Engineer: The target is tubulin-specific chaperone A from Acytosteliales: MVLVSKSSTLASDLNRNLKVKIDSLKRLEKDYKYYQKELEEQKNTVQQFKNDSTKDEYDVKKQVEILDENKTMIIDTVKRLTDSVNILTDFLDDNQDKTESLEQYNEALELVERLYSEYLDGN

The starting design is a 65-residue minibinder: MKKIDFRELLEKAEKAAERMEKVLEDFENDDADDDDVIIAILTYQLFLPLVRFLVRRAARREERN

Co-folded model of the target and the binder:
Amino acid sequence: MVLVSKSSTLASDLNRNLKVKIDSLKRLEKDYKYYQKELEEQKNTVQQFKNDSTKDEYDVKKQVEILDENKTMIIDTVKRLTDSVNILTDFLDDNQDKTESLEQYNEALELVERLYSEYLDGN
Amino acid sequence: MKKIDFRELLEKAEKAAERMEKVLEDFENDDADDDDVIIAILTYQLFLPLVRFLVRRAARREERN
């Protein structure tokens, strides 16, 4: 035992729970950024195939099918992001008198602010 | 800890709403693919809980000052 037993076991459990929610949301954020990059690249590939006289209709259709799969992954990831954001922010609001003092609170706030900024500036 | 001005939050929320209106206009004019519209709508839905949390937090901090 690193320290004498403390009466702050509830605060430790809240901090662990908060950390799990933060890590989950960060993973989904990384997935979203990855799929956005893939989508952009696949949009360019589809356009390149359409402009290539050596590619027939079937070649283009195959690339469009890959693009549609990429869009499906983004749609699923955004739904999961929204659920995770609601879970995190509900947790913070439901326990606000205790969560604002948690070590991980500033990390959660930074994550929310970053997501807010990135989706507003995604012109 | 970074400060977020309540006025700045409202301005960004208004800007996001204007962008959503543009996406819907592009869809009705057949200028956008259906999947791109769906992605934009879902992304806007992600934006709302983020703003709600930040506004609530900003309001609580004003009450303490």

What does the site look like?

Analyst: Every structure and outcome here is computed, not measured. The binder's second helix lays Ile38, Ile39, Leu42, Leu46, Leu50 and Phe53 along a hydrophobic strip that includes the target's Ile75, Val78, Leu81, Val85 and Val112. At one end, binder Asp33 and Asp36 pair with target Lys71; at the other, binder Arg56 and Arg60 pair with target Asp93. From the first helix, Lys12 rests against target Tyr116.

Engineer: What happens if the binder's aspartate 33 goes to tryptophan and isoleucine 38 to phenylalanine?

Analyst: That step is predicted to be damaging. Asp33 forms a salt bridge with target Lys71, and Ile38 lies against target Ile75. The mutant cannot be placed reliably, so lost charge pairing and excess bulk are only possible explanations.

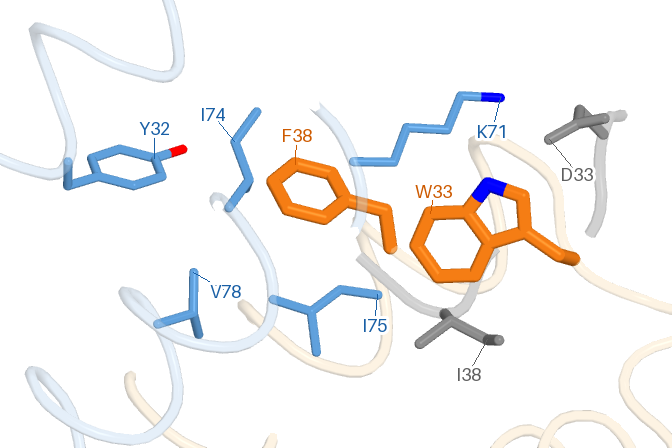
Isoleucine 38 to phenylalanine and aspartate 33 to tryptophan, with old side chains gray, new ones orange, and target residues including Lys71 and Ile75 blue. Each close-up shows one of several predicted models, with close polar atoms joined by dashes; the text follows the consensus of the predictions, so the two can differ.

Engineer: And isoleucine 4 to leucine with glutamine 45 to asparagine?

Analyst: These are predicted to be tolerated, with no real change, so the starting design stays. Neither residue at position 4 holds a lasting target contact, and both amides at 45 only graze target Thr82.

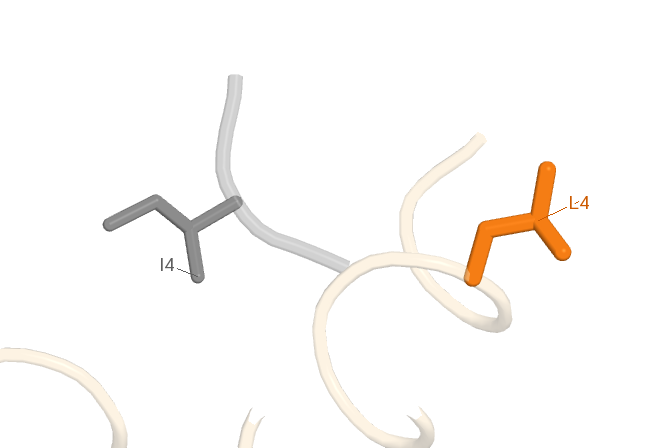
Isoleucine 4 to leucine, with the old binder overlaid on the new pose and no target residue close enough to draw.

Engineer: What about leucine 46 to phenylalanine with phenylalanine 53 to tyrosine?

Analyst: The prediction is that they are damaging. Leu46 sits among target Leu81, Thr82, Val85 and Tyr119, while Phe53 meets a patch including target Leu92, Leu109 and Val112. A hydroxyl might be costly there, but the mutant has no dependable bound structure, and either mutation could be responsible.

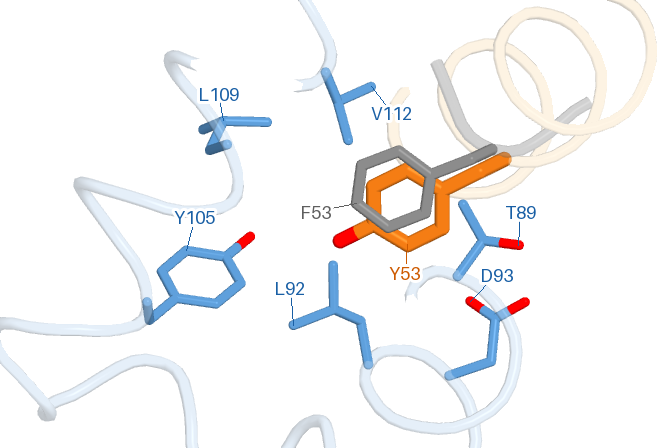
Phenylalanine 53 to tyrosine beside target Thr89, Leu92, Leu109 and Val112.

Engineer: How do phenylalanine 47 to histidine and proline 49 to lysine fare?

Analyst: Together they are predicted to be advantageous, giving the best design so far. His47 keeps the contacts with target Tyr116 and Leu120. Position 49 trades target Val85 for Thr82 and retains Asn86. Removing a proline may steady the helix. Binder Asp35 also leaves the like-charged target Asp68, although binder Asp33 approaches it.

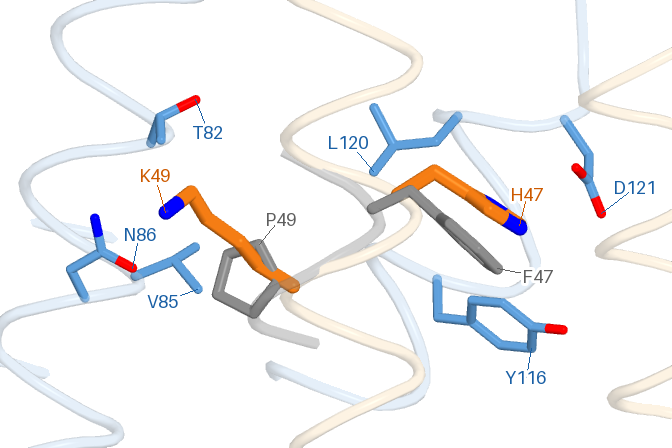
Phenylalanine 47 to histidine and proline 49 to lysine, with target Thr82, Asn86, Tyr116 and Leu120.

Engineer: From there, what of isoleucine 39 to valine and arginine 57 to histidine?

Analyst: This pair is predicted to be severely damaging. The shorter Val39 keeps target Ile74 and Ile75 but loses Lys71, and binder Asp35 returns toward target Asp68. His57 retains target Leu109 and adds a hydrogen bond to Tyr105, but gives up arginine's dependable positive charge. The two effects cannot be separated.

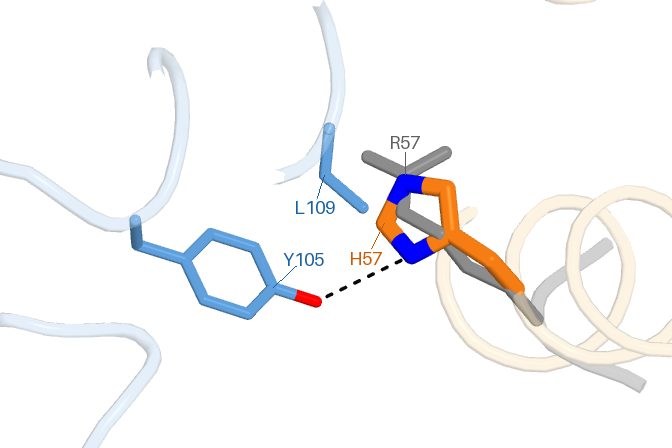
Arginine 57 to histidine near target Tyr105 and Leu109.

Engineer: What about leucine 46 to phenylalanine with lysine 49 to alanine?

Analyst: The step is predicted to be advantageous, and both mutations carry forward. Phe46 keeps target Leu81 and Val85 and exchanges Thr82 for Tyr119. Position 49 leaves target Thr82 and Asn86 for Val85. An aromatic ring and a small, helix-friendly neighbour plausibly suit this nonpolar surface. That casts suspicion on Tyr53 in the earlier pairing, though the background differs.

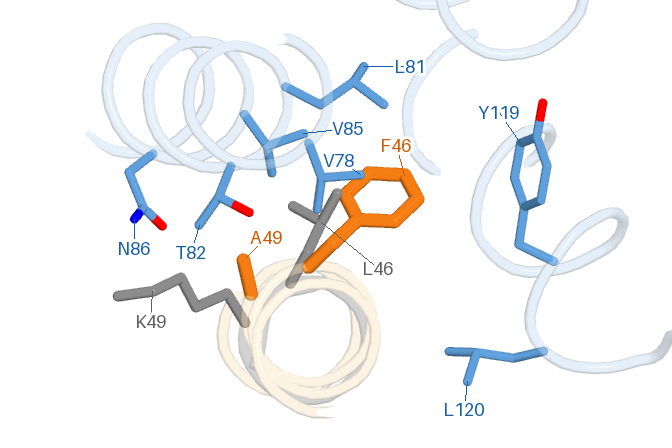
Leucine 46 to phenylalanine and lysine 49 to alanine, with target Leu81, Val85, Asn86 and Tyr119.

Engineer: And aspartate 34 to proline with valine 37 to asparagine?

Analyst: They are predicted to be highly damaging. Neither position steadily touches the target before or after, so contacts explain little, beyond binder Asp35 again nearing target Asp68. The start of the second helix may be disturbed.

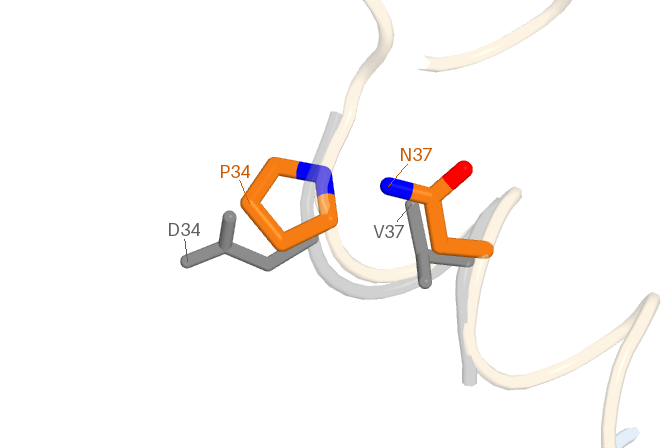
Aspartate 34 to proline and valine 37 to asparagine, with no target residue close enough to draw.

Engineer: What comes of phenylalanine 46 to aspartate with arginine 57 to histidine?

Analyst: A severely damaging effect is predicted. Phe46 contacts target Leu81, Val85 and Tyr119, and Arg57 now hydrogen-bonds to target Tyr105. No trustworthy pose emerges for the mutant. Burying a carboxylate would probably be costly, but His57 also appears in an earlier damaging step.

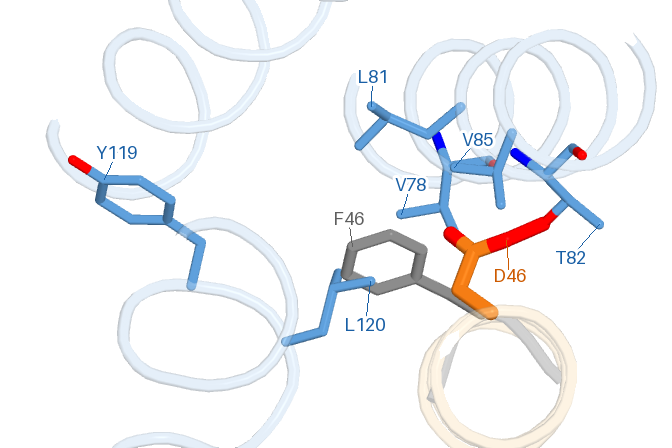
Phenylalanine 46 to aspartate among target Leu81, Val85 and Tyr119.

Engineer: How about phenylalanine 46 to glycine and leucine 54 to tyrosine?

Analyst: That too is predicted to be very damaging. Gly46 loses target Leu81 and Val85 and only skims Tyr119 and Leu120. Tyr54 leaves target Tyr116, merely brushing Leu109 and Glu113. Binder Leu50 also loses target Val85 and Leu115, suggesting that the hydrophobic centre loosens despite a new salt bridge from binder Arg52 to target Asp90.

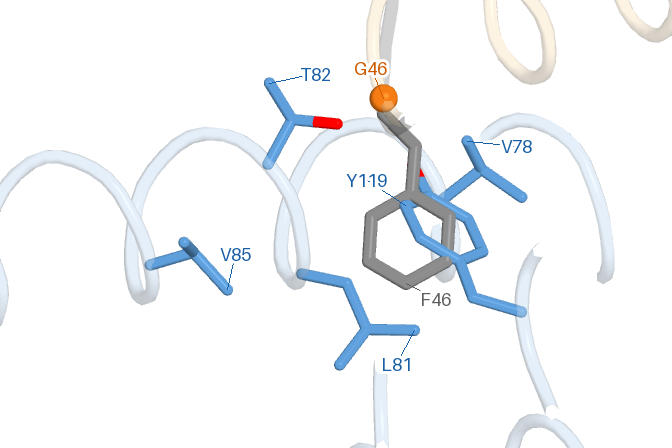
Phenylalanine 46 to glycine, with target Val78, Leu81, Val85 and Tyr119.

Engineer: What do methionine 1 to leucine and threonine 43 to isoleucine do?

Analyst: They are predicted to be tolerated without benefit and are not kept. Leu1 reaches target Leu109, and Ile43 settles against target Tyr32, Val78 and Tyr119, where threonine makes little contact. Binder Lys12, however, swaps its salt bridge with target Asp121 for a hydrogen bond to the Ser117 backbone, perhaps offsetting the added packing.

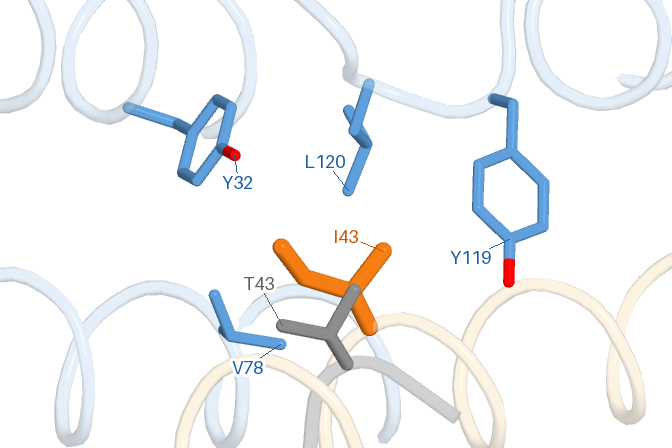
Threonine 43 to isoleucine beside target Tyr32, Val78 and Tyr119.

Engineer: And lysine 15 to glutamine with leucine 50 to phenylalanine?

Analyst: Strongly damaging, by the prediction. Position 15 has only glancing contact either way. Phe50 keeps target Val85 and Leu115 and adds Val112, Tyr116 and Leu120, so lost contacts are not the explanation. The ring may crowd the interface, or the lysine's charge may matter.

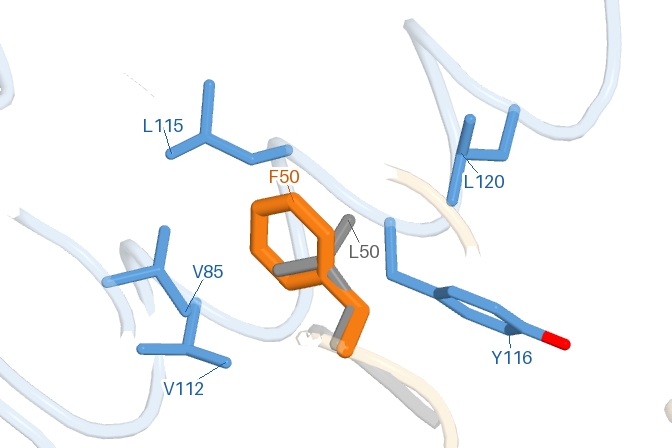
Leucine 50 to phenylalanine among target Val85, Val112, Leu115, Tyr116 and Leu120.

Engineer: What about aspartate 35 to leucine and histidine 47 to lysine?

Analyst: This combination is predicted to be advantageous and becomes the best design so far. Asp35 touches target Lys71 and Ile75, whereas Leu35 lies against target Asp68 and Lys71. Removing an acid near Asp68 plausibly eases repulsion. Lys47 preserves the contact with target Leu120, which binder Val51 now also reaches. Either mutation could supply the gain.

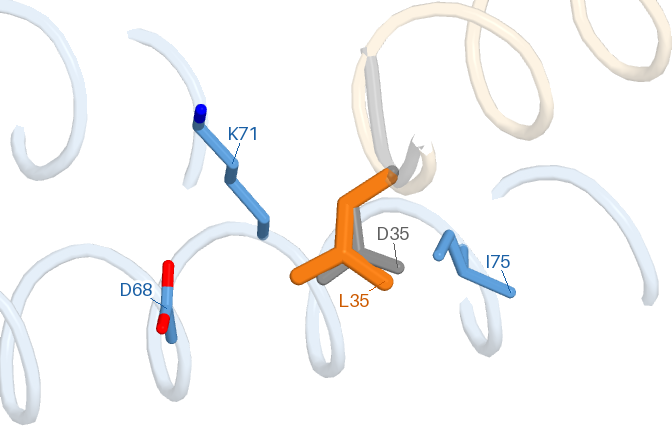
Aspartate 35 to leucine near target Asp68, Lys71 and Ile75.

Engineer: How do lysine 12 to glutamine and isoleucine 38 to glutamine compare with that?

Analyst: They are predicted to be heavily damaging. Gln12 still touches target Tyr116 and Leu120 but cannot form the salt bridge to Asp121. Gln38 stays against target Ile75, where a polar amide is probably a poorer partner than isoleucine.

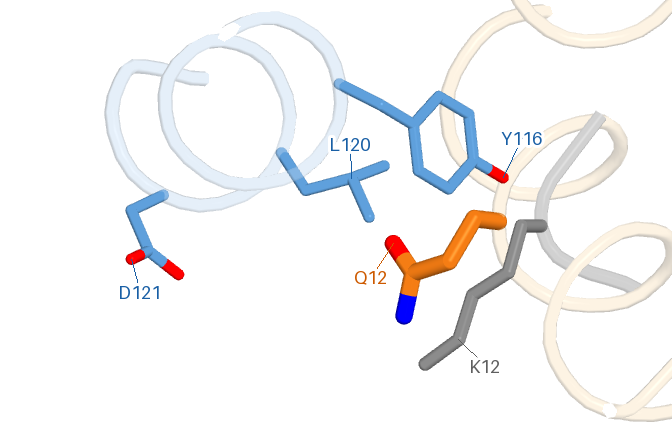
Lysine 12 to glutamine beside target Tyr116, Leu120 and Asp121.

Engineer: What of leucine 54 to valine with arginine 56 to glycine?

Analyst: The pair is predicted to be tolerated, essentially neutral, and is not carried forward. Val54 maintains the contact with target Tyr116. Gly56 loses the salt bridge to target Asp93, which may be dispensable because binder Arg60 pairs with the same acid.

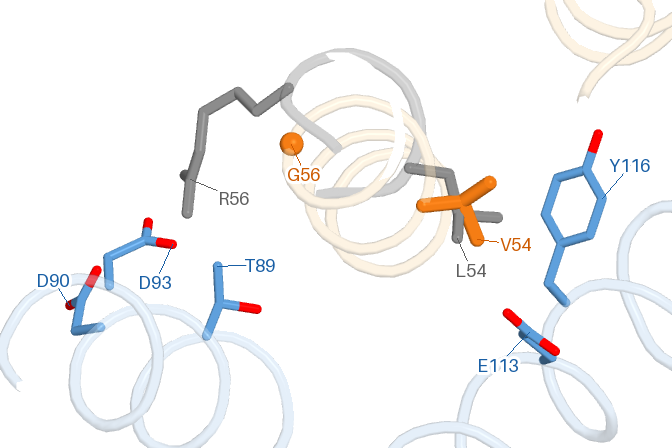
Leucine 54 to valine and arginine 56 to glycine, with target Thr89, Asp93 and Tyr116.

Engineer: And lysine 12 to glutamine with leucine 24 to lysine?

Analyst: Here the predicted effect is severely damaging. Gln12 loses the salt bridge to target Asp121 and most of its packing. Position 24 has no stable target contact either way, though lysine could unsettle the binder's fold. Both steps with Gln12 fare badly, which points to Lys12 mattering without isolating it.

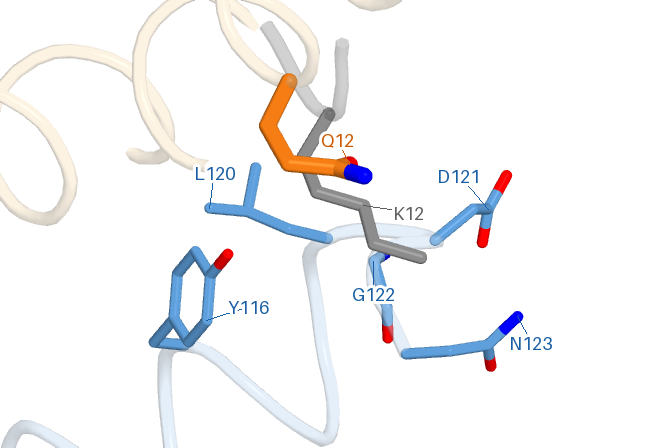
Lysine 12 to glutamine, with target Tyr116, Leu120, Asp121 and Asn123.

Engineer: What happens with leucine 42 to tyrosine and arginine 56 to asparagine?

Analyst: These mutations are predicted to be tolerated, leaving the best design so far in place. Tyr42 meets target Ile75, Val78 and Lys79, just as leucine does. Asn56 replaces the salt bridge to target Asp93 with a hydrogen bond and touches Thr89.

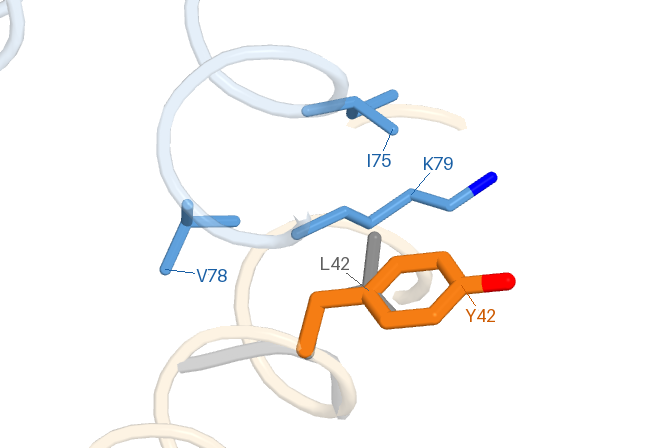
Leucine 42 to tyrosine against target Ile75, Val78 and Lys79.

Engineer: How about aspartate 36 to glutamate with phenylalanine 46 to histidine?

Analyst: That step is predicted to be highly damaging. Glu36 keeps the salt bridge to target Lys71 and adds one to Lys43. His46 retains target Leu81 and Val85, reaches Leu120 and hydrogen-bonds to Thr82, but loses Tyr119. A polar ring may suit this hydrophobic patch poorly, although Glu36 could contribute.

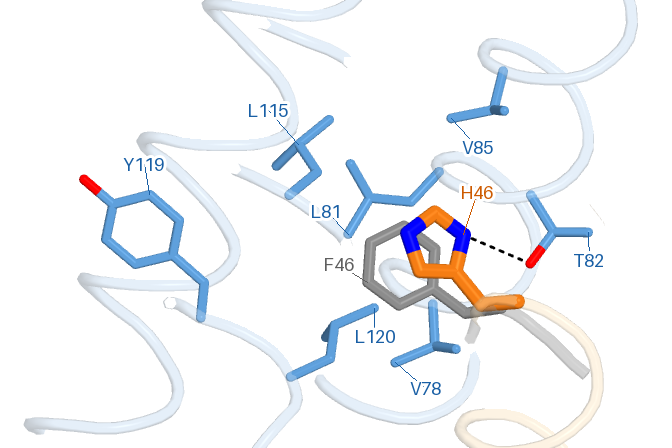
Phenylalanine 46 to histidine among target Leu81, Thr82, Val85 and Tyr119.

Engineer: Which design is best overall?

Analyst: The one combining aspartate 35 to leucine, leucine 46 to phenylalanine, phenylalanine 47 to lysine and proline 49 to alanine. It is predicted to be far better than the start, with a confidently modelled interface: MKKIDFRELLEKAEKAAERMEKVLEDFENDDADDLDVIIAILTYQFKLALVRFLVRRAARREERN

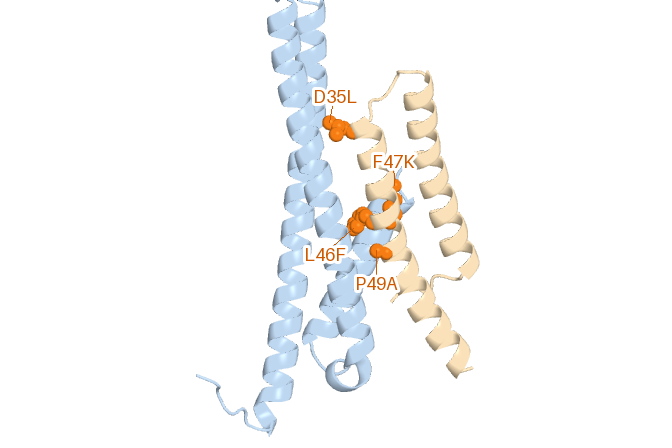
The final complex, with the target pale blue, the binder pale orange and side chains that differ from the start as orange spheres.

Engineer: So what does this target want from a binder?

Analyst: The mutations come in pairs, so individual preferences are inferred. The predictions favor a helix with a hydrophobic face: Ile38 and Ile39 by target Ile75, leucine or tyrosine at 42, Phe46 against target Leu81, Val85 and Tyr119, then Ala49, Leu50 and Phe53. Around that face, they favor Lys12 opposite target Asp121 and an uncharged residue at 35 beside target Asp68, while retaining acids near target Lys71 and Arg57 near target Tyr105. Binder positions 47 and 56 appear more forgiving, and 54 accepts leucine or valine.

The predictions argue against glycine or polar residues at 46, larger rings or side chains at 50 and 53, neutralizing Lys12, and proline in the second helix. They also favor fit over extra contact, since a side chain that touches more of the target can belong to a much poorer design.